Mutations at the interface between an antibody Fv and HPr

An arginine near the end of a helix stood out on this target, offering a binder both a long charged side chain and an accessible backbone. The target was the phosphocarrier protein HPr from Silvimonas, and the binder was an antibody Fv. Every structure and binding effect described here was computed, and nothing was measured.

The target sequence: MHSETFVFTDEAGLHTRPAASLVQLARTLKAEILLQRAGKSAPATNLIKLMGLGIVQGDEVTILAEGEDAADAVRQVRELFGVTHG

The starting Fv: VH: QVQLVQSGAEVVKPGASVKVSCKASGYTDDDYADHWVRQAPGQGLEWIGSIRLSNGDTNYAQKFQGRATLTVDTSISTAYMELSRLRSDDTAVYYCTRRNLDSDYGLTVWGKGTTVTVSS VL: DIVMTQTPLSLSVTPGQPASISCKSSQSLKISDDLTRLSWYLQKPGQSPQSLIYKVSDRFSGVPDRFSGSGSGTDFTLKISRVEAEDVGVYYCGQTRQMRVTFGSGTKVEIK

Predicted structure:
């Protein structure tokens, strides 16, 4: 299991378009991926549940990945949202 | 609403291969993984492997690595499990079961099983 | 792999009496505060397994409320408050925290 928390920076939040991009990415990856916010989680492959998290600019969001490629999966999701982690 | 319909019983000789099919009935857009589980007579459930329908990615239990091959033909909604170099202790009922990766329900849909008998 | 240890291996229960089955995992099955991927299955004689409980305690539609699941992270329990003849079969716990699914060894429940 691999996880990483970041602050969501896109001023429009996790709208349908960026959520759909995450769904497409997640379906190509070996790891099972969840996004978490405020104690709630959603599969990265489920558009409706992702939108239901209500992620807006400034929210702390956790990427959770499980599988052999979990670390690479977290990196790809982070990069999709334009976030660099130090 | 999804049902999994498996192919019929097989009797095969040691050293041969068997290919079991599992056809999904009912339509959905969700992301699924099909899992294969077997049960030898009088024994518990033994996981063989899984295939993720969106990308064809497979996972196998170490015991079956190199002998089991999981494939899908999405055009006919059918998953396949092939097991090679059969021996008598491969005699079992083989189940396909489906996990909806978009939900939290676990292995919710089970086929009725395919009996494979390996006899000399 | 996550090892699932299930006890007891069998129960012989007088009709109407309670039954309790334990399942322990070698690793936590908790993913988030609202999600722990532990399920219970029942295999009645001559049938394929059927789903009984998911997320530790959530019953599938049609599952009687005499079945209840509880537990946390690594320790889980299935209880049947009043065992009936239709409850006979083998009960399995299983985890889907990972794509590599593992099951407990099963608990056979019989009516005496």
């Amino acid at each position: 299991m691999h996880s990483e928390t970041f602050v969501f920076t896109d001023e429009a939040g996790l709208h349908t378009r960026p959520a759909a991009s995450l769904v497409q990415l997640a379906r190509t990856l070996k790891a099972e991926i969840l996004l978490q916010r405020a104690g709630k989680s959603a599969p990265a492959t489920n558009l409706i549940k992702l939108m239901g998290l209500g992620i807006v600019q400034g929210d702390e969001v956790t990427i959770l990945a499980e599988g052999e490629d979990a670390a690479d999966a977290v990196r790809q999701v982070r990069e999709l949202f334009g976030v660099t982690h130090g | 609403q999804v049902q999994l319909v498996q192919s019929g019983a097989e009797v095969v000789k040691p050293g041969a291969s068997v290919k079991v099919s599992c056809k999904a009935s009912g339509y959905t857009d969700d992301d699924y993984a099909d899992h294969w589980v077997r049960q030898a007579p009088g024994q518990g459930l033994e996981w063989i492997g899984s295939i993720r329908l969106s990308n064809g990615d497979t996972n196998y239990a170490q015991k079956f690595q190199g002998r089991a091959t999981l494939t899908v033909d999405t055009s006919i909604s059918t998953a396949y499990m092939e097991l090679s170099r059969l021996r008598s202790d491969d005699t079992a009922v083989y189940y396909c079961t489906r996990r909806n990766l978009d939900s939290d329900y676990g292995l919710t849909v089970w086929g009725k099983g395919t009996t494979v008998t390996v006899s000399s | 792999d996550i090892v699932m240890t299930q006890t007891p291996l069998s129960l012989s229960v007088t009709p109407g009496q309670p039954a309790s089955i334990s399942c322990k995992s070698s690793q936590s099955l908790k993913i988030s505060d609202d999600l722990t991927r532990l399920s219970w299955y029942l295999q009645k004689p001559g049938q394929s397994p059927q789903s009984l409980i998911y997320k530790v305690s959530d019953r599938f539609s049609g599952v009687p409320d005499r079945f209840s699941g509880s537990g946390s992270g690594t320790d889980f329990t299935l209880k049947i408050s009043r065992v009936e003849a239709e409850d006979v079969g083998v009960y399995y716990c299983g985890q889907t925290r990972q794509m590599r699914v593992t099951f407990g060894s099963g608990t056979k429940v019989e009516i005496k």

Numbering ran sequentially along each chain. Binder residues are marked VH or VL; all others are the target's. In the starting model, VH gathered around that arginine, R27, and its neighbours, while VL lay across the strands bearing E32, Q36, S41 and E66. Each variant was made from the best design so far, the incumbent, and compared with it.

The first variant carried VL S32->A, and predicted affinity increased sharply. The serine had rested against Q36 and hydrogen-bonded to S41, whereas alanine only grazed them and L64. The backbone hydrogen bond to Q36 passed from VL I31 to VL D33, whose side chain also bonded to Q36, and the VH T58 backbone reached K30. The smaller residue may have let the loop settle more favorably. This variant became the incumbent.

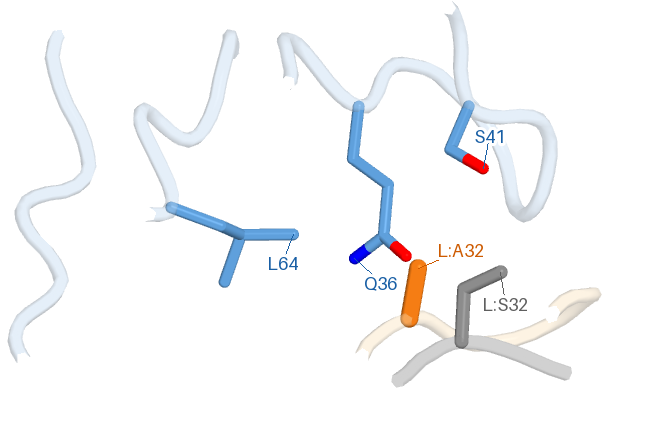
VL S32->A beside Q36, S41 and L64, with the old side chain gray, the new one orange and target residues blue. Each close-up shows one of several predicted models, with close polar atoms joined by dashes; the text follows the consensus of the predictions, so the two can differ.

With VL D34->Q, the modelled interaction got much weaker. The aspartate had lain against K40 and S41, hydrogen-bonding to the backbone and side chain of S41. Glutamine kept no lasting contact, and neighbouring VL D33 lost its bonds to Q36. A short carboxylate, well suited to accepting bonds from an amide and a hydroxyl, seemed to fit this spot.

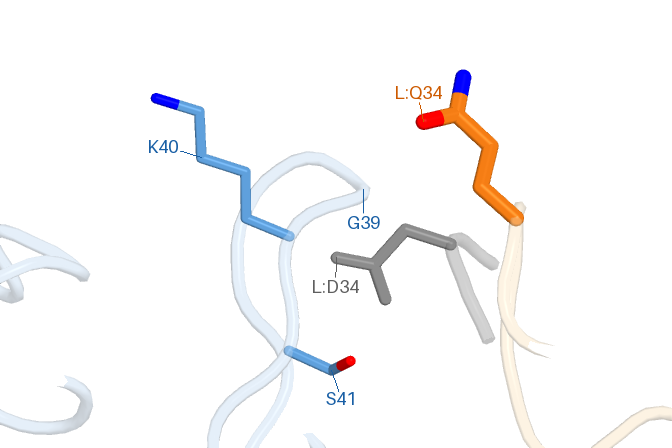
VL D34->Q with target G39, K40 and S41.

VH D30->S + VL D34->G was predicted to diminish binding greatly. VH D30 had merely brushed R27, while glycine removed the VL side chain that held S41, making the latter the likelier cause. However, the complex could not be placed reliably, and neither mutation was tested alone.

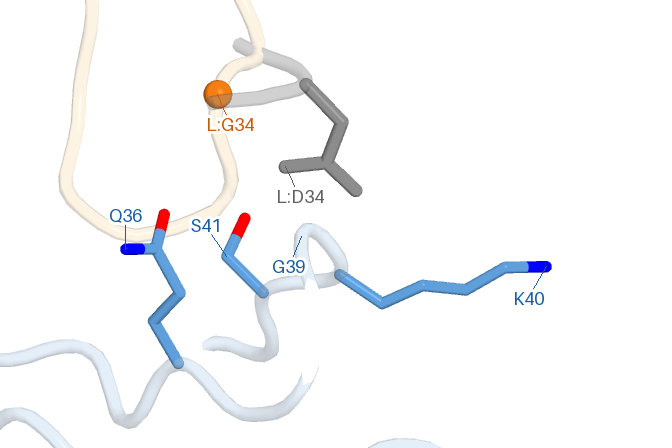
VL D34->G, overlaid on the earlier pose, near target Q36, G39, K40 and S41.

Next came VH R52->Q, and predicted affinity decreased. The arginine had donated hydrogen bonds to the backbone of A26 and L29, where the helix gave way to a loop. Glutamine found no stable partner, and the Fv adopted a different pose. Arginine's reach and positive charge probably suited the carbonyls exposed at the helix end.

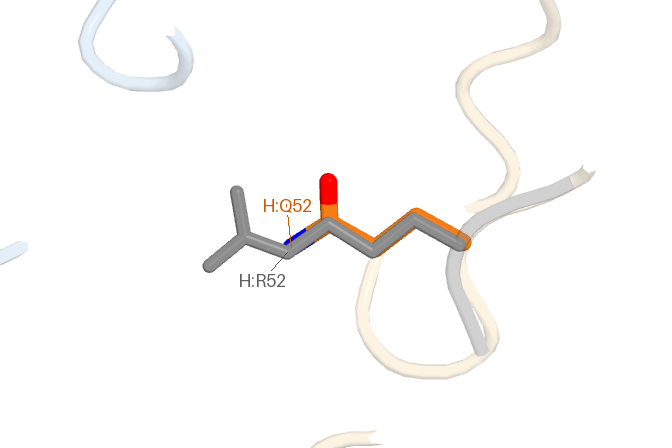
VH R52->Q, with the old binder laid onto the new pose and no target residue near enough to draw.

For VL D33->G + VL D34->E, the modelled interaction became far weaker. Between them, the aspartates had bonded to Q36 and S41 and touched G39 and K40. No trustworthy pose emerged for the variant, so its contacts were unknown, and this pair alone could not show which mutation mattered.

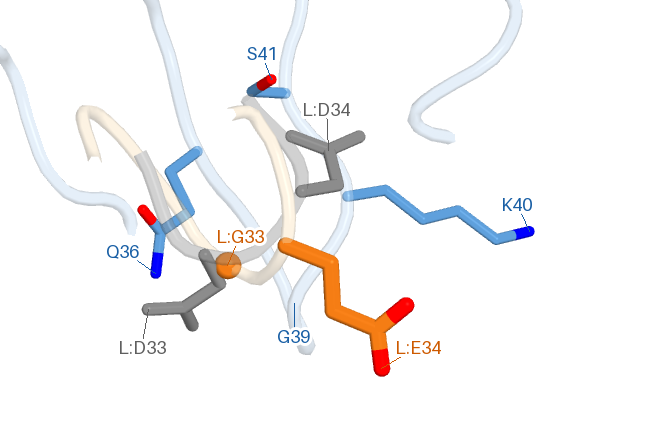
VL D33->G + VL D34->E with target Q36, G39, K40 and S41.

VH D57->N was predicted to boost binding, and it was carried forward. Asparagine still leaned on K30 but gave up the aspartate's salt bridge, and the VH T58 backbone bond to K30 disappeared too. In exchange, VH N55 gained a hydrogen bond to the R27 backbone. That may have compensated, since an exposed salt bridge often contributes little in water.

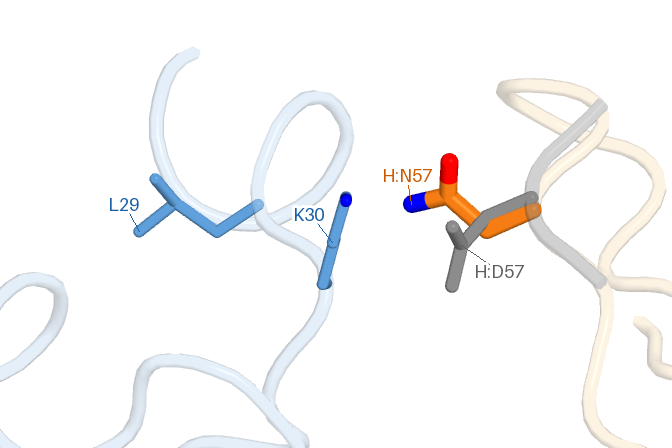
VH D57->N next to target L29 and K30.

In the same loop, VH N55->T decreased predicted affinity. The asparagine had hydrogen-bonded to the backbone of R27 and L29; threonine simply sat against T28, and VL Q98 lost its packing against E66. The shorter, branched side chain apparently could not reproduce the amide's bonding geometry.

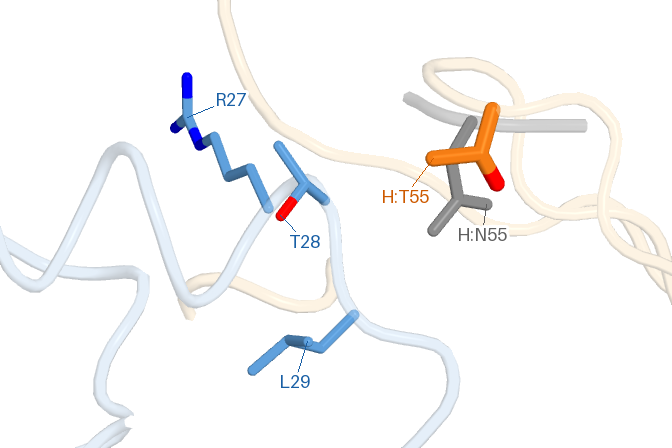
VH N55->T alongside target R27, T28 and L29.

After VL D33->R, predicted affinity decreased steeply. Arginine kept the contact with G39 but lost the aspartate's whole hold on Q36, including the bond made through its own backbone. VL Q98 also stopped packing against E66. Either the bulk or the reversed charge could have unsettled the loop.

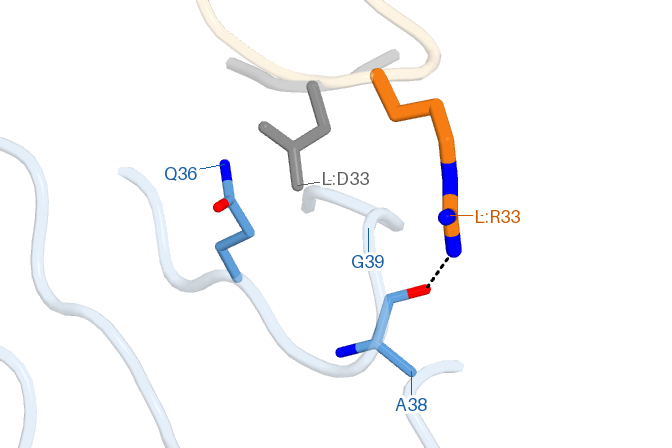
VL D33->R with target Q36, A38 and G39.

The combination VH D104->W + VL D34->S made the modelled interaction much weaker. Tryptophan traded a salt bridge with K49 for packing against target L34, S41, A42 and P43, while the serine lost the grip on S41 and only skimmed G39. VH L101 and VL M99 came against E32, but R27 lost its hydrogen bond with VH S54 and its salt bridge with VH D102. New packing seemingly failed to repay the lost polar contacts, though the blame could not be divided between the mutations.

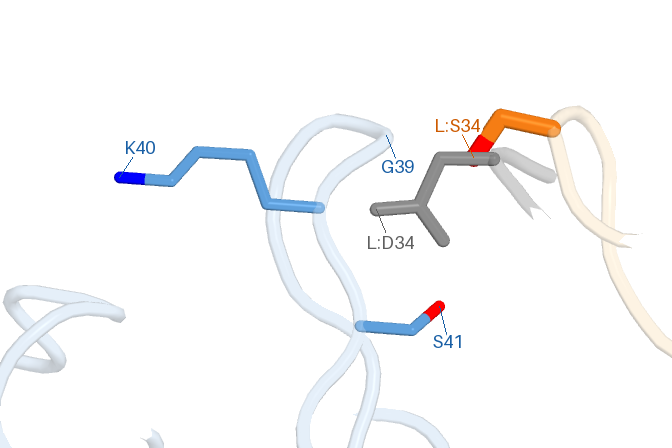
VL D34->S near target G39, K40 and S41.

VL D33->H left predicted affinity essentially unchanged, and the incumbent stayed. Histidine lost the side-chain bond and packing with Q36, yet preserved the backbone bond to it and the contact with G39. Set beside the arginine result, this suggested that the backbone bond mattered more than a negative charge here.

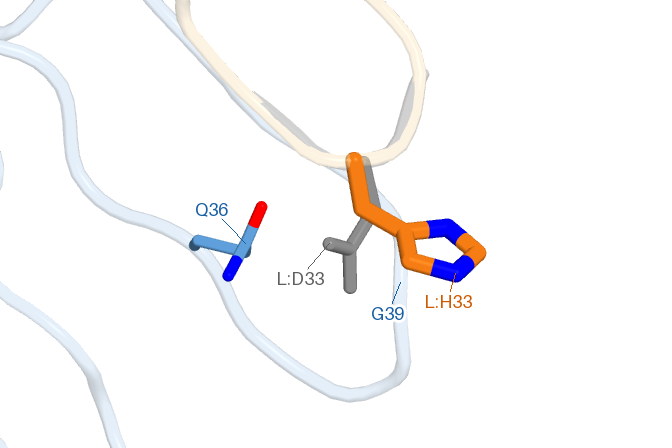
VL D33->H beside target Q36 and G39.

On its own, VL D34->E was predicted to diminish binding severely. Glutamate held neither K40 nor S41, and VL D33 came away from Q36. As with glutamine, a new backbone bond from VH D102 to K49 was no rescue. Because the charge was conserved and only a methylene added, the position appeared to demand aspartate's exact reach.

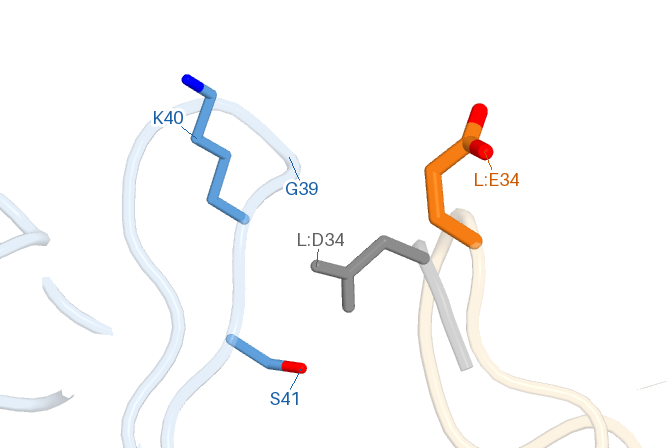
VL D34->E with target G39, K40 and S41.

With VH R99->S + VL L35->K, predicted affinity decreased by a wide margin. The first mutation removed the arginine paired with E32, and the second put a charge where leucine had lightly touched target L34 and S41. Either could have been costly, but the modelled pose was too uncertain to say more.

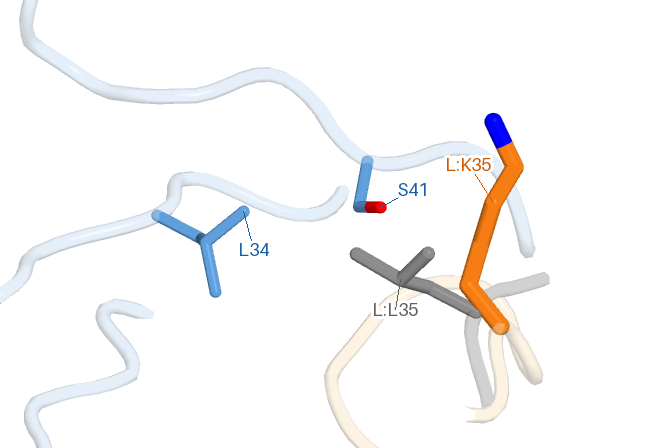
VL L35->K, overlaid on the earlier pose, near target L34 and S41.

VL R37->Y made the modelled interaction far weaker. This arginine had also formed a salt bridge with E32, which a neutral aromatic ring could not replace. Again there was no dependable pose to inspect, but as a single mutation it pointed more directly to the value of a positive partner for E32.

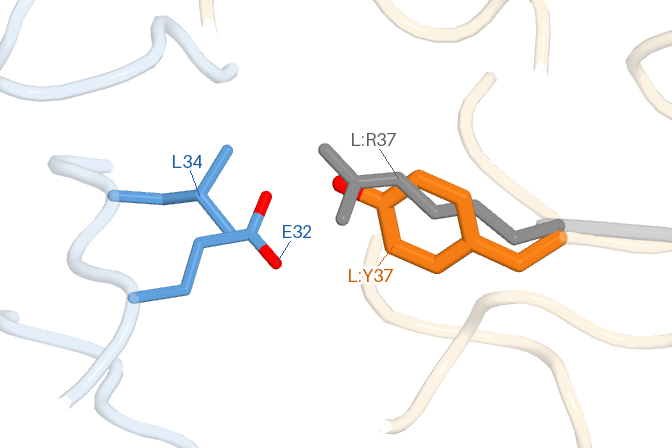
VL R37->Y, overlaid on the earlier pose, near target E32 and L34.

Then came VH L53->N, which increased predicted affinity and gave a new incumbent. Neither leucine nor asparagine touched HPr consistently, although adjacent VH S54 gained packing against R27. An indirect effect on the loop's shape was plausible, but the position's own contacts did not explain the result.

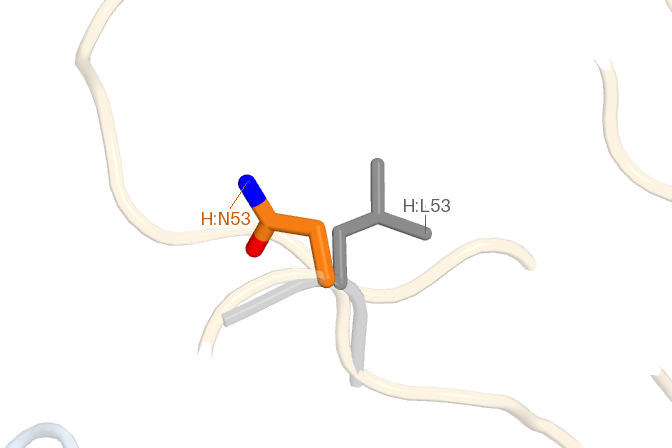
VH L53->N, with no target residue near enough to draw.

The reversion VH N57->D left the modelled interaction about as strong as before, so asparagine was retained. Aspartate restored the salt bridge with K30, and VL M99 gained contact with E32. Asparagine's earlier advantage thus seemed to depend on its surroundings, and in neither comparison did the salt bridge bring a net benefit.

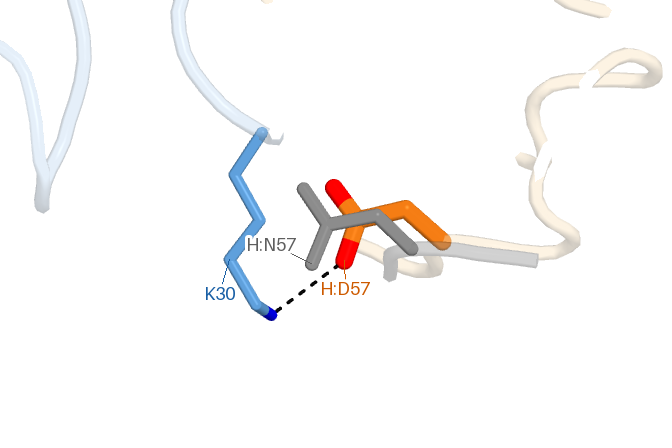
VH N57->D next to target K30.

VL D33->E + VL R97->G was predicted to boost binding, and both mutations were kept. Glutamate preserved the backbone bond to Q36 and the packing against Q36 and G39, without the side-chain bond. Glycine surrendered a salt bridge with E66, but VL I31 shifted from target L34 to E66, VL R37 also closed in on E66, and VL L35 settled against target L34. Removing the large arginine may have made room for this rearrangement, although neither mutation was isolated.

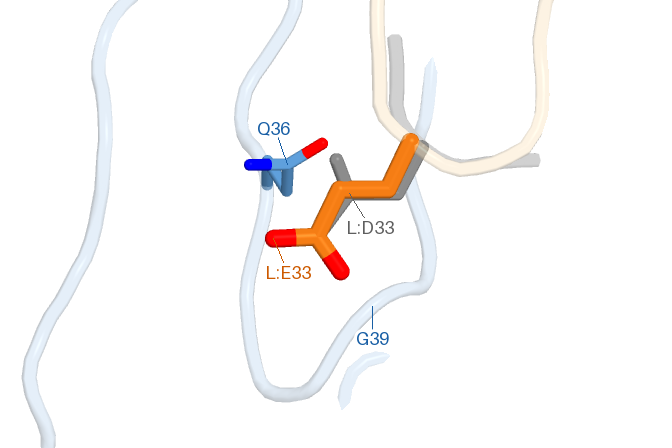
VL D33->E beside target Q36 and G39.

Following VL E33->T, predicted affinity held roughly level, and glutamate remained. Threonine kept the backbone bond to Q36 and the contact with G39, exchanging packing against Q36 for a side-chain hydrogen bond. Once more, quite different side chains seemed acceptable as long as the backbone bond survived.

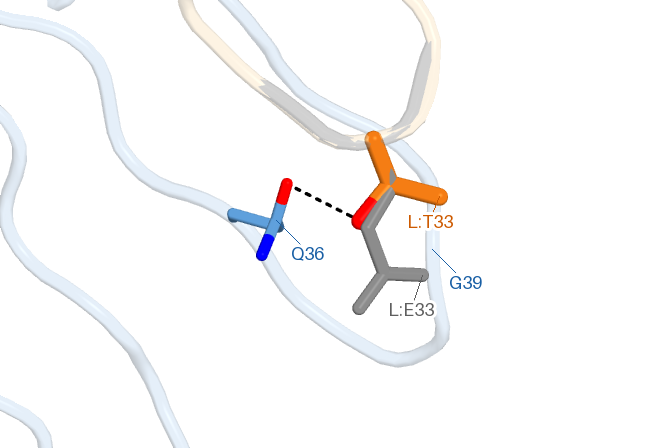
VL E33->T with target Q36 and G39.

With VH N55->D, the modelled interaction got much weaker. The bonds to the R27 and L29 backbone vanished and the pose shifted: VH D29 left R27 for K49, and VH D31 moved from R27 and T45 to P43 and N46. Aspartate has nearly asparagine's shape but lacks its hydrogen-bond donor, and its charge was probably unwelcome beside backbone carbonyls.

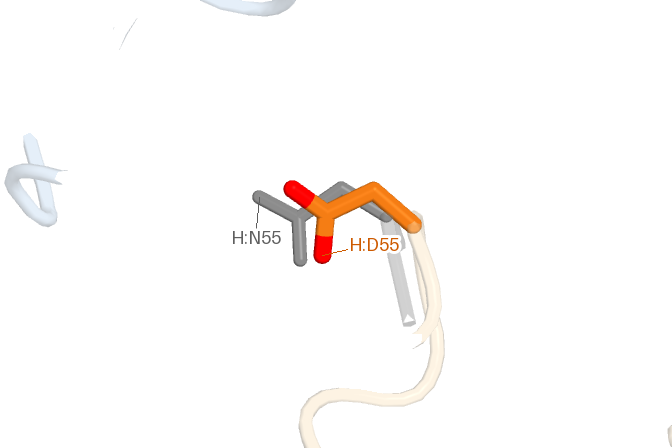
VH N55->D, with the old binder laid onto the new pose and no target residue near enough to draw.

The best design overall combined VH L53->N + VH D57->N + VL S32->A + VL D33->E + VL R97->G, and its predicted affinity was far higher than that of the starting Fv, with a confidently modelled interface.

Its sequence: VH: QVQLVQSGAEVVKPGASVKVSCKASGYTDDDYADHWVRQAPGQGLEWIGSIRNSNGNTNYAQKFQGRATLTVDTSISTAYMELSRLRSDDTAVYYCTRRNLDSDYGLTVWGKGTTVTVSS VL: DIVMTQTPLSLSVTPGQPASISCKSSQSLKIAEDLTRLSWYLQKPGQSPQSLIYKVSDRFSGVPDRFSGSGSGTDFTLKISRVEAEDVGVYYCGQTGQMRVTFGSGTKVEIK

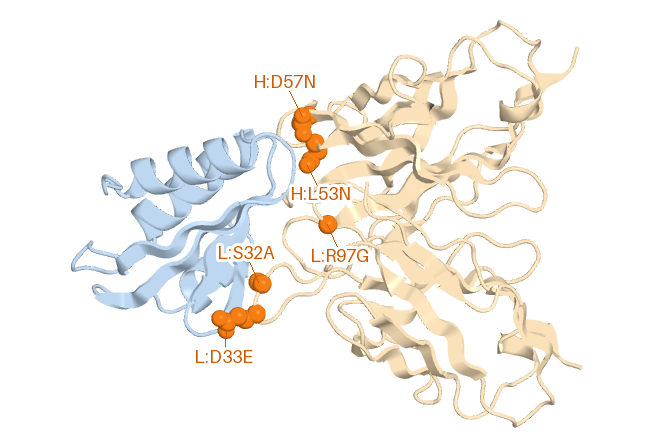
The whole final complex, with HPr pale blue, the Fv pale orange and side chains that differ from the start as orange spheres.

So what did this target want from a binder? At the helix end, the predictions favored hydrogen-bond donors facing the backbone of A26, R27 and L29, namely arginine at VH 52 and asparagine at VH 55. At S41 they favored aspartate at VL 34, and at E32 a positive partner in VL R37, which finally bridged to E66 as well. VH R99 paired with E32 and VH D102 with R27, while VL Q98 bonded to M1, E66 and G67, although none of these binder residues was mutated alone.

Around those anchors, the predictions favored a small alanine at VL 32 and asparagine at VH 53, with a less consistent preference for asparagine at VH 57. VL 33 accepted aspartate, histidine, glutamate or threonine, each keeping its backbone bonded to Q36, and glycine at VL 97 was favored as part of a pair. The changes to avoid were lengthening VL D34 even with its charge intact, placing arginine at VL 33 or tyrosine at VL 37, and replacing the donors at the helix end, however conservative the replacement looked.